Q: The target is a bacterial HepT-like domain-containing protein.

Target sequence: MNICQQIEKRINVECLLIDKVVDRALLAWAEAGKYPEVQSLYLDSVALNLHGFYTGIERLFELIARHIDESVPSDKNWHRSLLKQMTEKYKKL

Starting minibinder: DSDDDIVKALIRIMKRFVPLMKAISDNPFPPSYAFLLGKLKKGREKLKAFRSAISGSTSESDSEEIDEIEERIDRLEKDLEEAAKQ

Predicted complex (target, then binder):
Amino acid sequence: MNICQQIEKRINVECLLIDKVVDRALLAWAEAGKYPEVQSLYLDSVALNLHGFYTGIERLFELIARHIDESVPSDKNWHRSLLKQMTEKYKKL
Amino acid sequence: DSDDDIVKALIRIMKRFVPLMKAISDNPFPPSYAFLLGKLKKGREKLKAFRSAISGSTSESDSEEIDEIEERIDRLEKDLEEAAKQ
């Protein structure tokens, strides 16, 4: 499997994981509407899966940055550094 | 092509975000509403950062599709913000 096929496969895996957290959030939201006595439990599940949604996007950023820059920022502002690297270096990938 | 796969990933994720916002907008539950809106805004911020990072690789047709989805997201967020003031 060449490098381009490895990146495509890894992107697809991360997207499938994001799909799962979206599916769970949608299900939990629907169940919250049906069961008001335990609604707070379902809303906590929605919040947890929304958190999973945006962390999944961060993992995609990290995946992309590693394959272009071959480094992961070591400072505590790695999210900002990663976005900056993607902005400056992702012209052709 | 890896650029195309990345742009397709953004579009796929944005298309999944719309039904999340719509489901919450259609059946709001006031006690948790402000908290969930905060989580949705964080998700939207990450999608905007993703789009910005890959803007140089995005075709005109994909950019138009992303614009349409972003308009839907923007309208849903405004609806949710108005509901949260209640």

A: All structures and binding effects here are predictions, so experiments might show something different.

Q: The binder's S2, in helix 1, has no lasting contact with the target. What does S2V do?

A: Predicted binding is stronger, and this variant becomes the incumbent. Valine rests against target C4, E8 and H67, and both it and binder D1 form backbone hydrogen bonds with E8. A nonpolar side chain probably helps anchor this end of the helix.

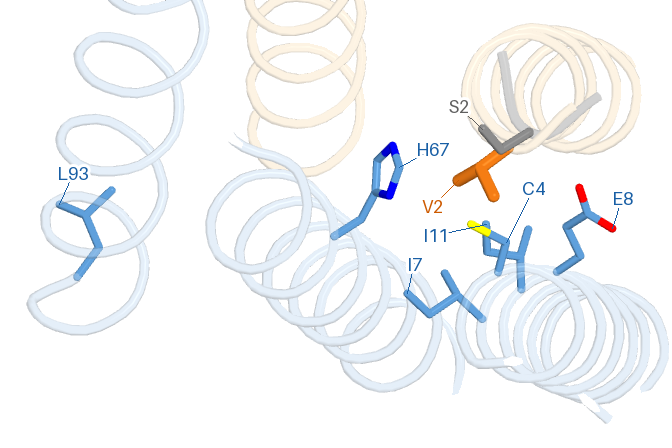
S2V near target C4, E8 and H67, with the old side chain gray, the new one orange and target residues blue. Only one of the repeated predictions is pictured each time, with dashes for its possible hydrogen bonds; some don't hold up in repeat predictions, and the text doesn't count them.

Q: Binder I6 leans on target I64. How does I6S fare?

A: It is a poorer predicted binder, so isoleucine stays. Serine still reaches I64, but contacts elsewhere with target E8, W29 and F53 disappear. A small polar group likely covers this hydrophobic spot less well.

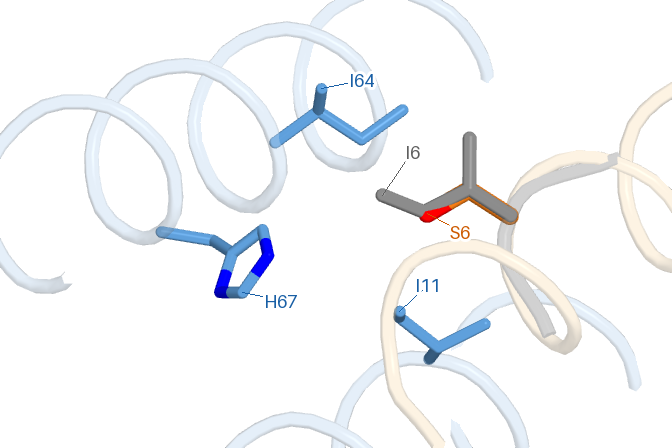
I6S beside target I11, I64 and H67.

Q: What about V2I+R12D? Binder V2 touches target C4, E8 and H67, while R12 meets target C15, hydrogen-bonds to N12 and forms a salt bridge with D19.

A: Predicted binding is far weaker, and the pair is dropped. No reliable placement of the binder emerges. Aspartate may repel target D19, though the two replacements' effects cannot be separated.

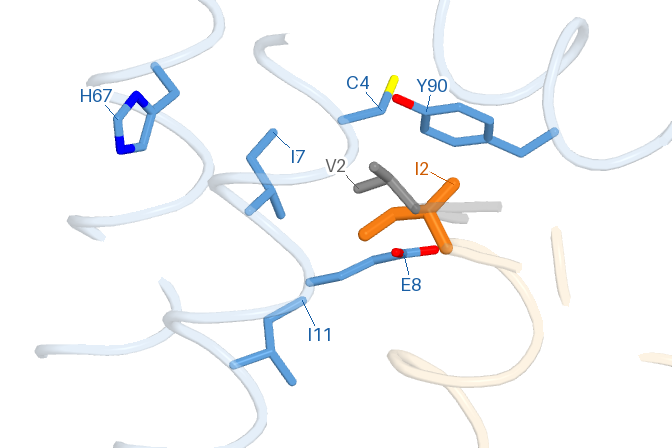
V2I among target C4, I7, E8 and H67.

Q: In helix 2, binder L36 contacts target W29, V46 and A47. What happens with L36F?

A: It is predicted to stabilize the complex and is kept. Phenylalanine retains those partners and adds target L43 and L50, suggesting that the larger ring fills this hydrophobic patch more fully.

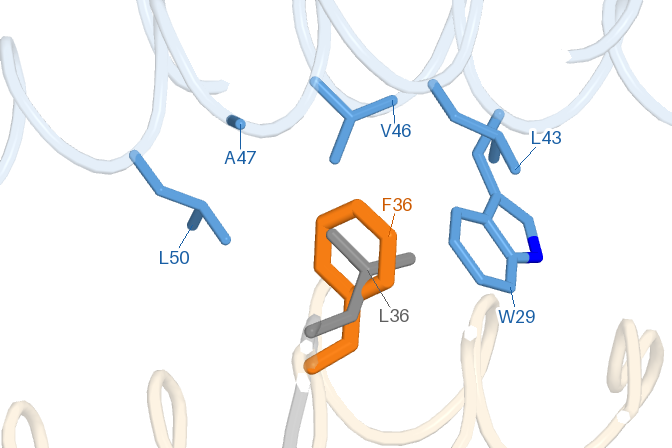
L36F with target W29, L43, V46, A47 and L50.

Q: And P30K+K46H, also in helix 2? Binder P30 has no consistent partner, while K46 lies against target Y54 and Y90.

A: This variant comes out far behind in the prediction and is discarded. Its binding arrangement is too uncertain for contacts to explain the loss.

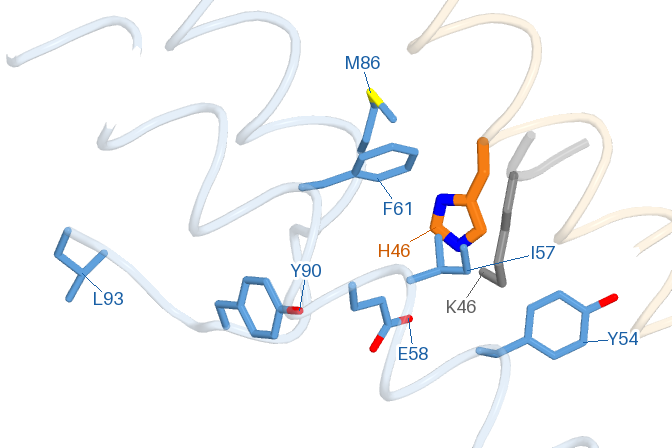
K46H near target Y54, E58 and Y90.

Q: Binder R16 forms salt bridges with target D19 and D23 and touches V22, while binder A49 only grazes target F61 and M86. What does R16V+A49G give?

A: Weaker predicted binding, so the incumbent stands. Valine keeps the V22 contact but loses both salt bridges, and glycine remains peripheral. Lost charge pairing could be responsible, as could glycine loosening helix 2.

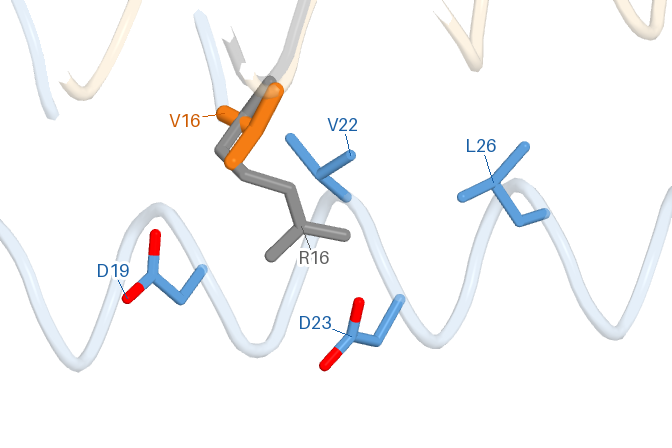
R16V facing target D19, V22 and D23.

Q: Binder I24 touches target W29, and N27, in the binder's loop, makes a backbone hydrogen bond with it. How about I24M+N27Q?

A: Predicted binding is about the same, and the pair is not adopted. Both interactions survive, plausibly because methionine is also hydrophobic and glutamine preserves the polar character of asparagine.

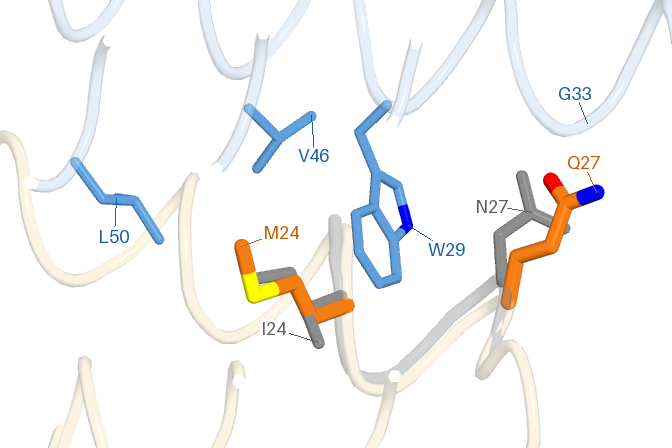
I24M+N27Q around target W29 and G33.

Q: Binder K42, in helix 2, has no persistent target contact. Does K42I matter?

A: It comes out roughly level in the prediction, so lysine remains. Isoleucine picks up target Y54, but an added contact need not bring a net gain.

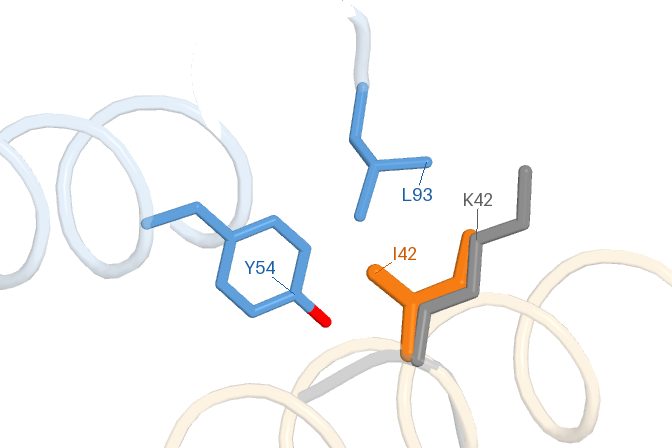
K42I with target Y54 and L93.

Q: What of R16F+A49W? Binder R16 pairs with target D19 and D23, and A49 sits at the fringe of target F61 and M86.

A: It is predicted to destabilize the complex greatly and is set aside. Phenylalanine meets target I18, D19, V22 and F53, and tryptophan reaches target M86, K89 and Y90. These contacts apparently cannot offset losing the salt bridges and helix 2 contacts with target A47, Y54 and L60.

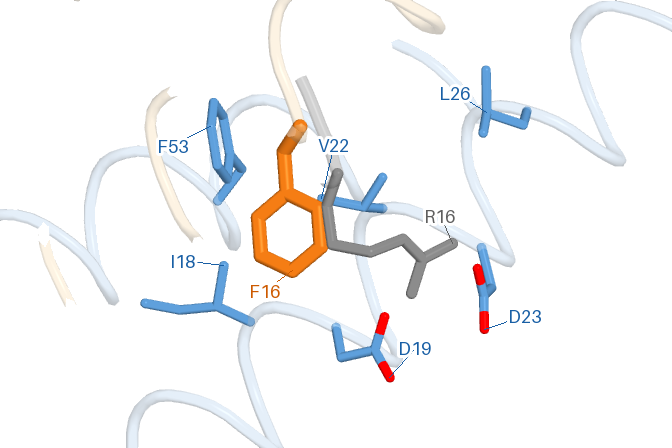
R16F amid target I18, D19, V22, D23 and F53.

Q: Binder P19 and I54 only skim target L26 and I64, respectively. What does P19Q+I54V do?

A: It yields a better predicted binder, and both replacements carry forward. The new side chains remain marginal, while binder R16 gains a hydrogen bond to target D19's backbone. Removing proline may regularize helix 1, but neither replacement can be credited alone.

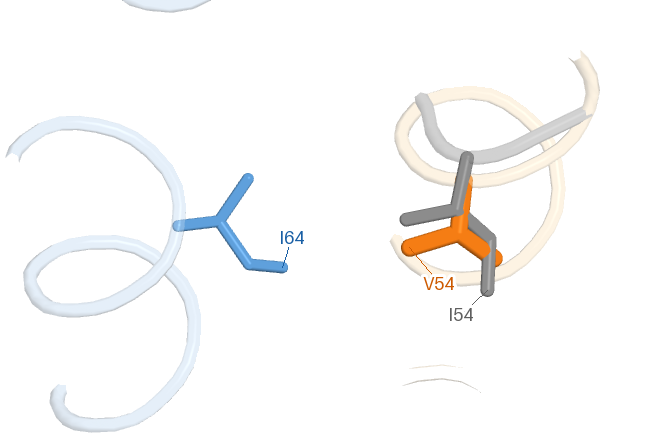
I54V next to target I64.

Q: Binder K46 now touches target Y54 and I57, forms a salt bridge with E58 and hydrogen-bonds to Y90's backbone. How does K46H do alone?

A: Predicted binding is much weaker, so lysine stays. Histidine contacts target Y54, I57, F61 and Y90, but the salt bridge goes, the binder shifts, and its N-terminus loses contacts. Shorter and mostly uncharged, histidine is probably a poor partner for E58.

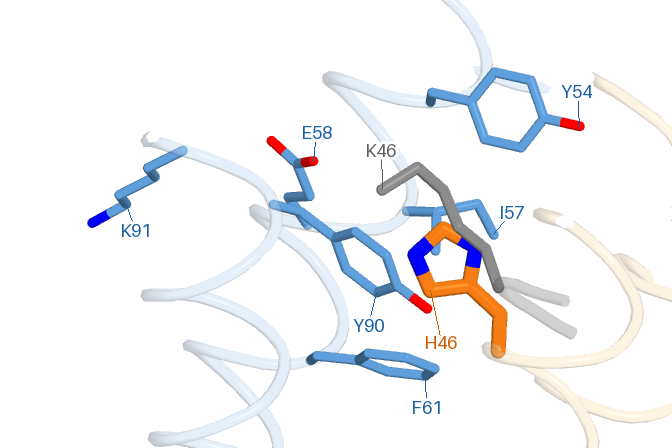
K46H with target Y54, I57, E58, F61 and Y90.

Q: Binder G43, in helix 2, just brushes target Y54. And G43F?

A: That is a far poorer predicted binder and is rejected. Phenylalanine meets target F53 and makes a backbone hydrogen bond with Y54, but the binder moves and loses N-terminal contacts with target C4, I7 and E8. The original arrangement likely lacks room for a ring.

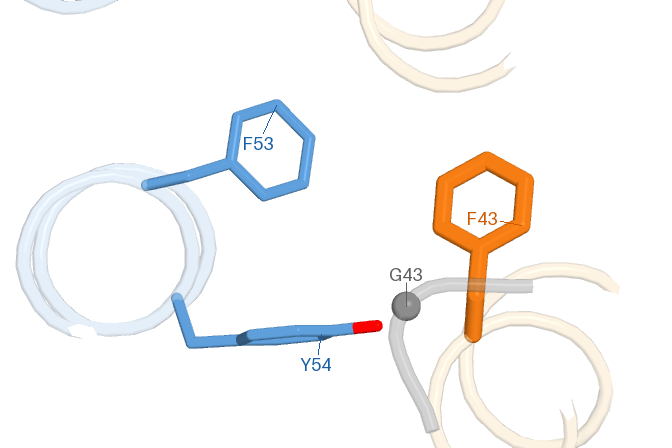
G43F beside target F53 and Y54.

Q: What about I13A+K46H? Binder I13 nestles against target I18, F53 and I57, and K46 engages target Y54, I57, E58 and Y90.

A: It comes out behind in the prediction, leaving the incumbent in place. Alanine retains only I18, and histidine touches target Y54, I57 and F61 without the salt bridge. Either loss could matter, although the contacts do not explain why the setback is smaller than with K46H alone.

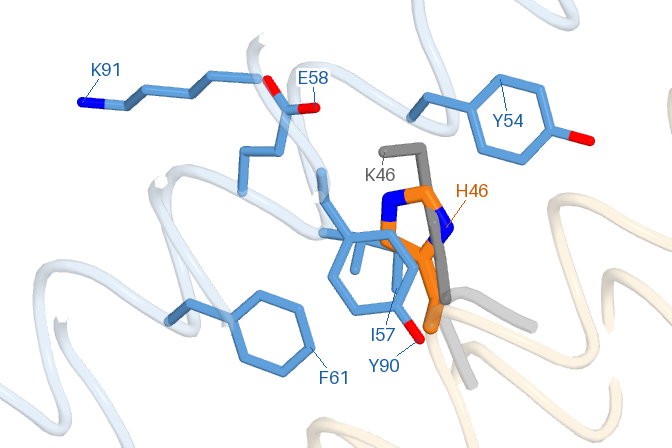
K46H alongside target Y54, I57, E58 and F61.

Q: Binder F17 sits against target F53. What follows from F17P?

A: It is predicted to destabilize the complex severely, so phenylalanine is retained. The binder has no dependable docked position. Proline removes the aromatic ring and a backbone hydrogen-bond donor, probably disrupting helix 1.

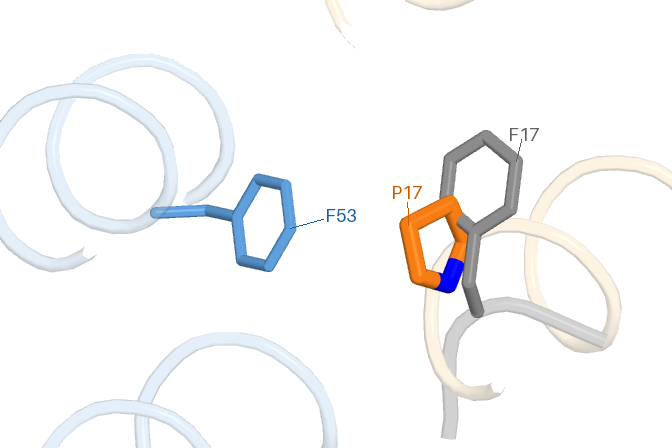
F17P opposite target F53.

Q: Binder I6 now contacts target I11 and I64, and I24 contacts target W29. How does I6L+I24M compare?

A: It comes out ahead in the prediction and becomes the incumbent. Both positions keep their partners, and binder A53 now reaches target I64. A better hydrophobic fit is plausible. I24M changed little when paired with N27Q, but that does not establish I6L as the cause.

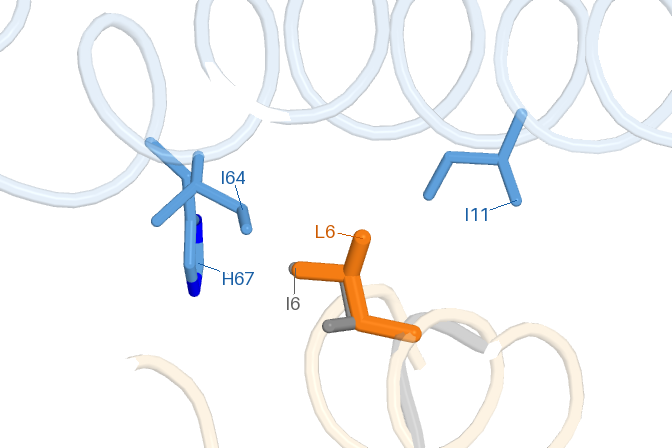
I6L near target I11, I64 and H67.

Q: Binder K42 now touches target Y54, while S55, further along helix 2, has no regular partner. What does K42I+S55E bring?

A: Predicted binding is essentially unchanged, and neither is kept. Isoleucine maintains the Y54 contact and glutamate finds no stable partner, which may be why little changes.

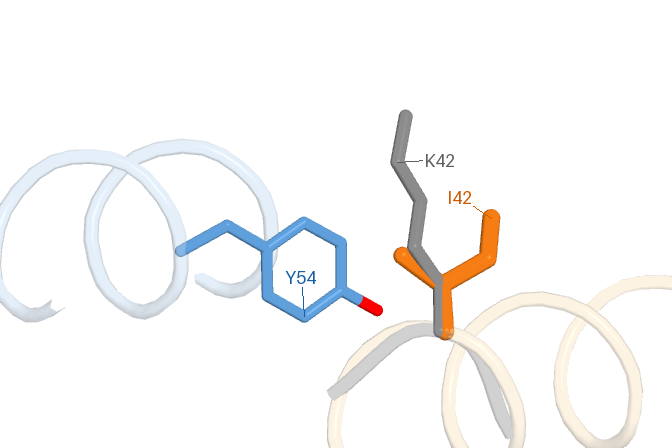
K42I against target Y54.

Q: And I13S+K39L? Binder I13 contacts target I18, F53 and I57, while K39 lies along target L50 and Y54, with a backbone hydrogen bond to the latter.

A: Predicted binding is far weaker, so the incumbent holds. Serine keeps only I18, and leucine keeps both neighbors but loses the hydrogen bond. A small polar residue in a hydrophobic cluster is a likely cost, though K39L may contribute.

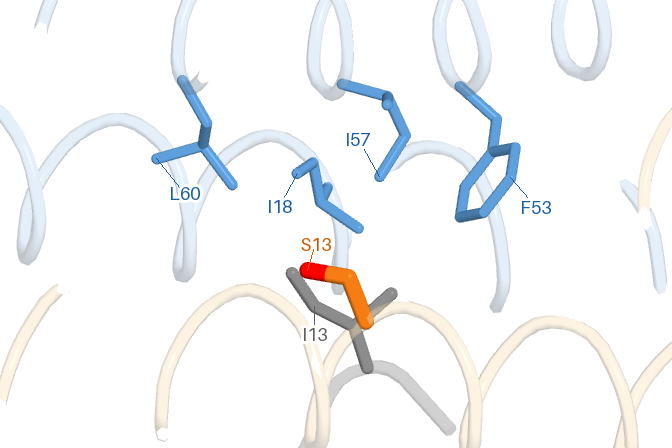
I13S among target I18, F53, I57 and L60.

Q: Which design is best overall?

A: The one carrying S2V+I6L+P19Q+I24M+L36F+I54V, a far better predicted binder than the start, with a confidently modelled interface.

Its sequence: DVDDDLVKALIRIMKRFVQLMKAMSDNPFPPSYAFFLGKLKKGREKLKAFRSAVSGSTSESDSEEIDEIEERIDRLEKDLEEAAKQ

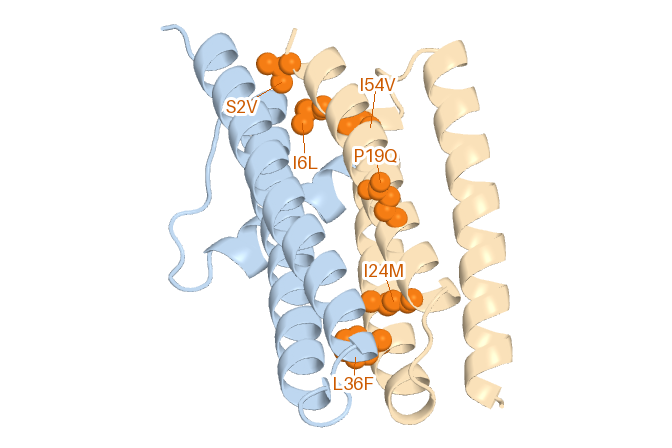
The final complex, with the target pale blue, the binder pale orange and side chains that differ from the start as orange spheres.

Q: What does this target want from a binder?

A: The predictions favor hydrophobic side chains along two binder helices and their connecting loop. V2 and L6 cover target C4, I7, I11 and I64, while binder I13 and F17 meet target F53. Binder L20 contacts target V22, L26 and L50, binder M24, F29 and F36 surround target W29, and binder F50 covers target L60, F61 and I64. Valine at 2 and phenylalanine at 36 have the clearest support, since each helps alone.

They also favor long, positively charged side chains opposite the target's acids: binder R12 at target D19, R16 at target D19 and D23, and K46 at target E58. Of these, only K46 is tested by itself.

The predictions argue against serine at binder position 6, proline at 17, a bulky ring at 43 and histidine at 46. Paired replacements suggest, less firmly, avoiding serine at 13 and the loss of either interface arginine. Extra hydrophobic contacts appear to help most when they preserve the salt bridges and the binder's placement.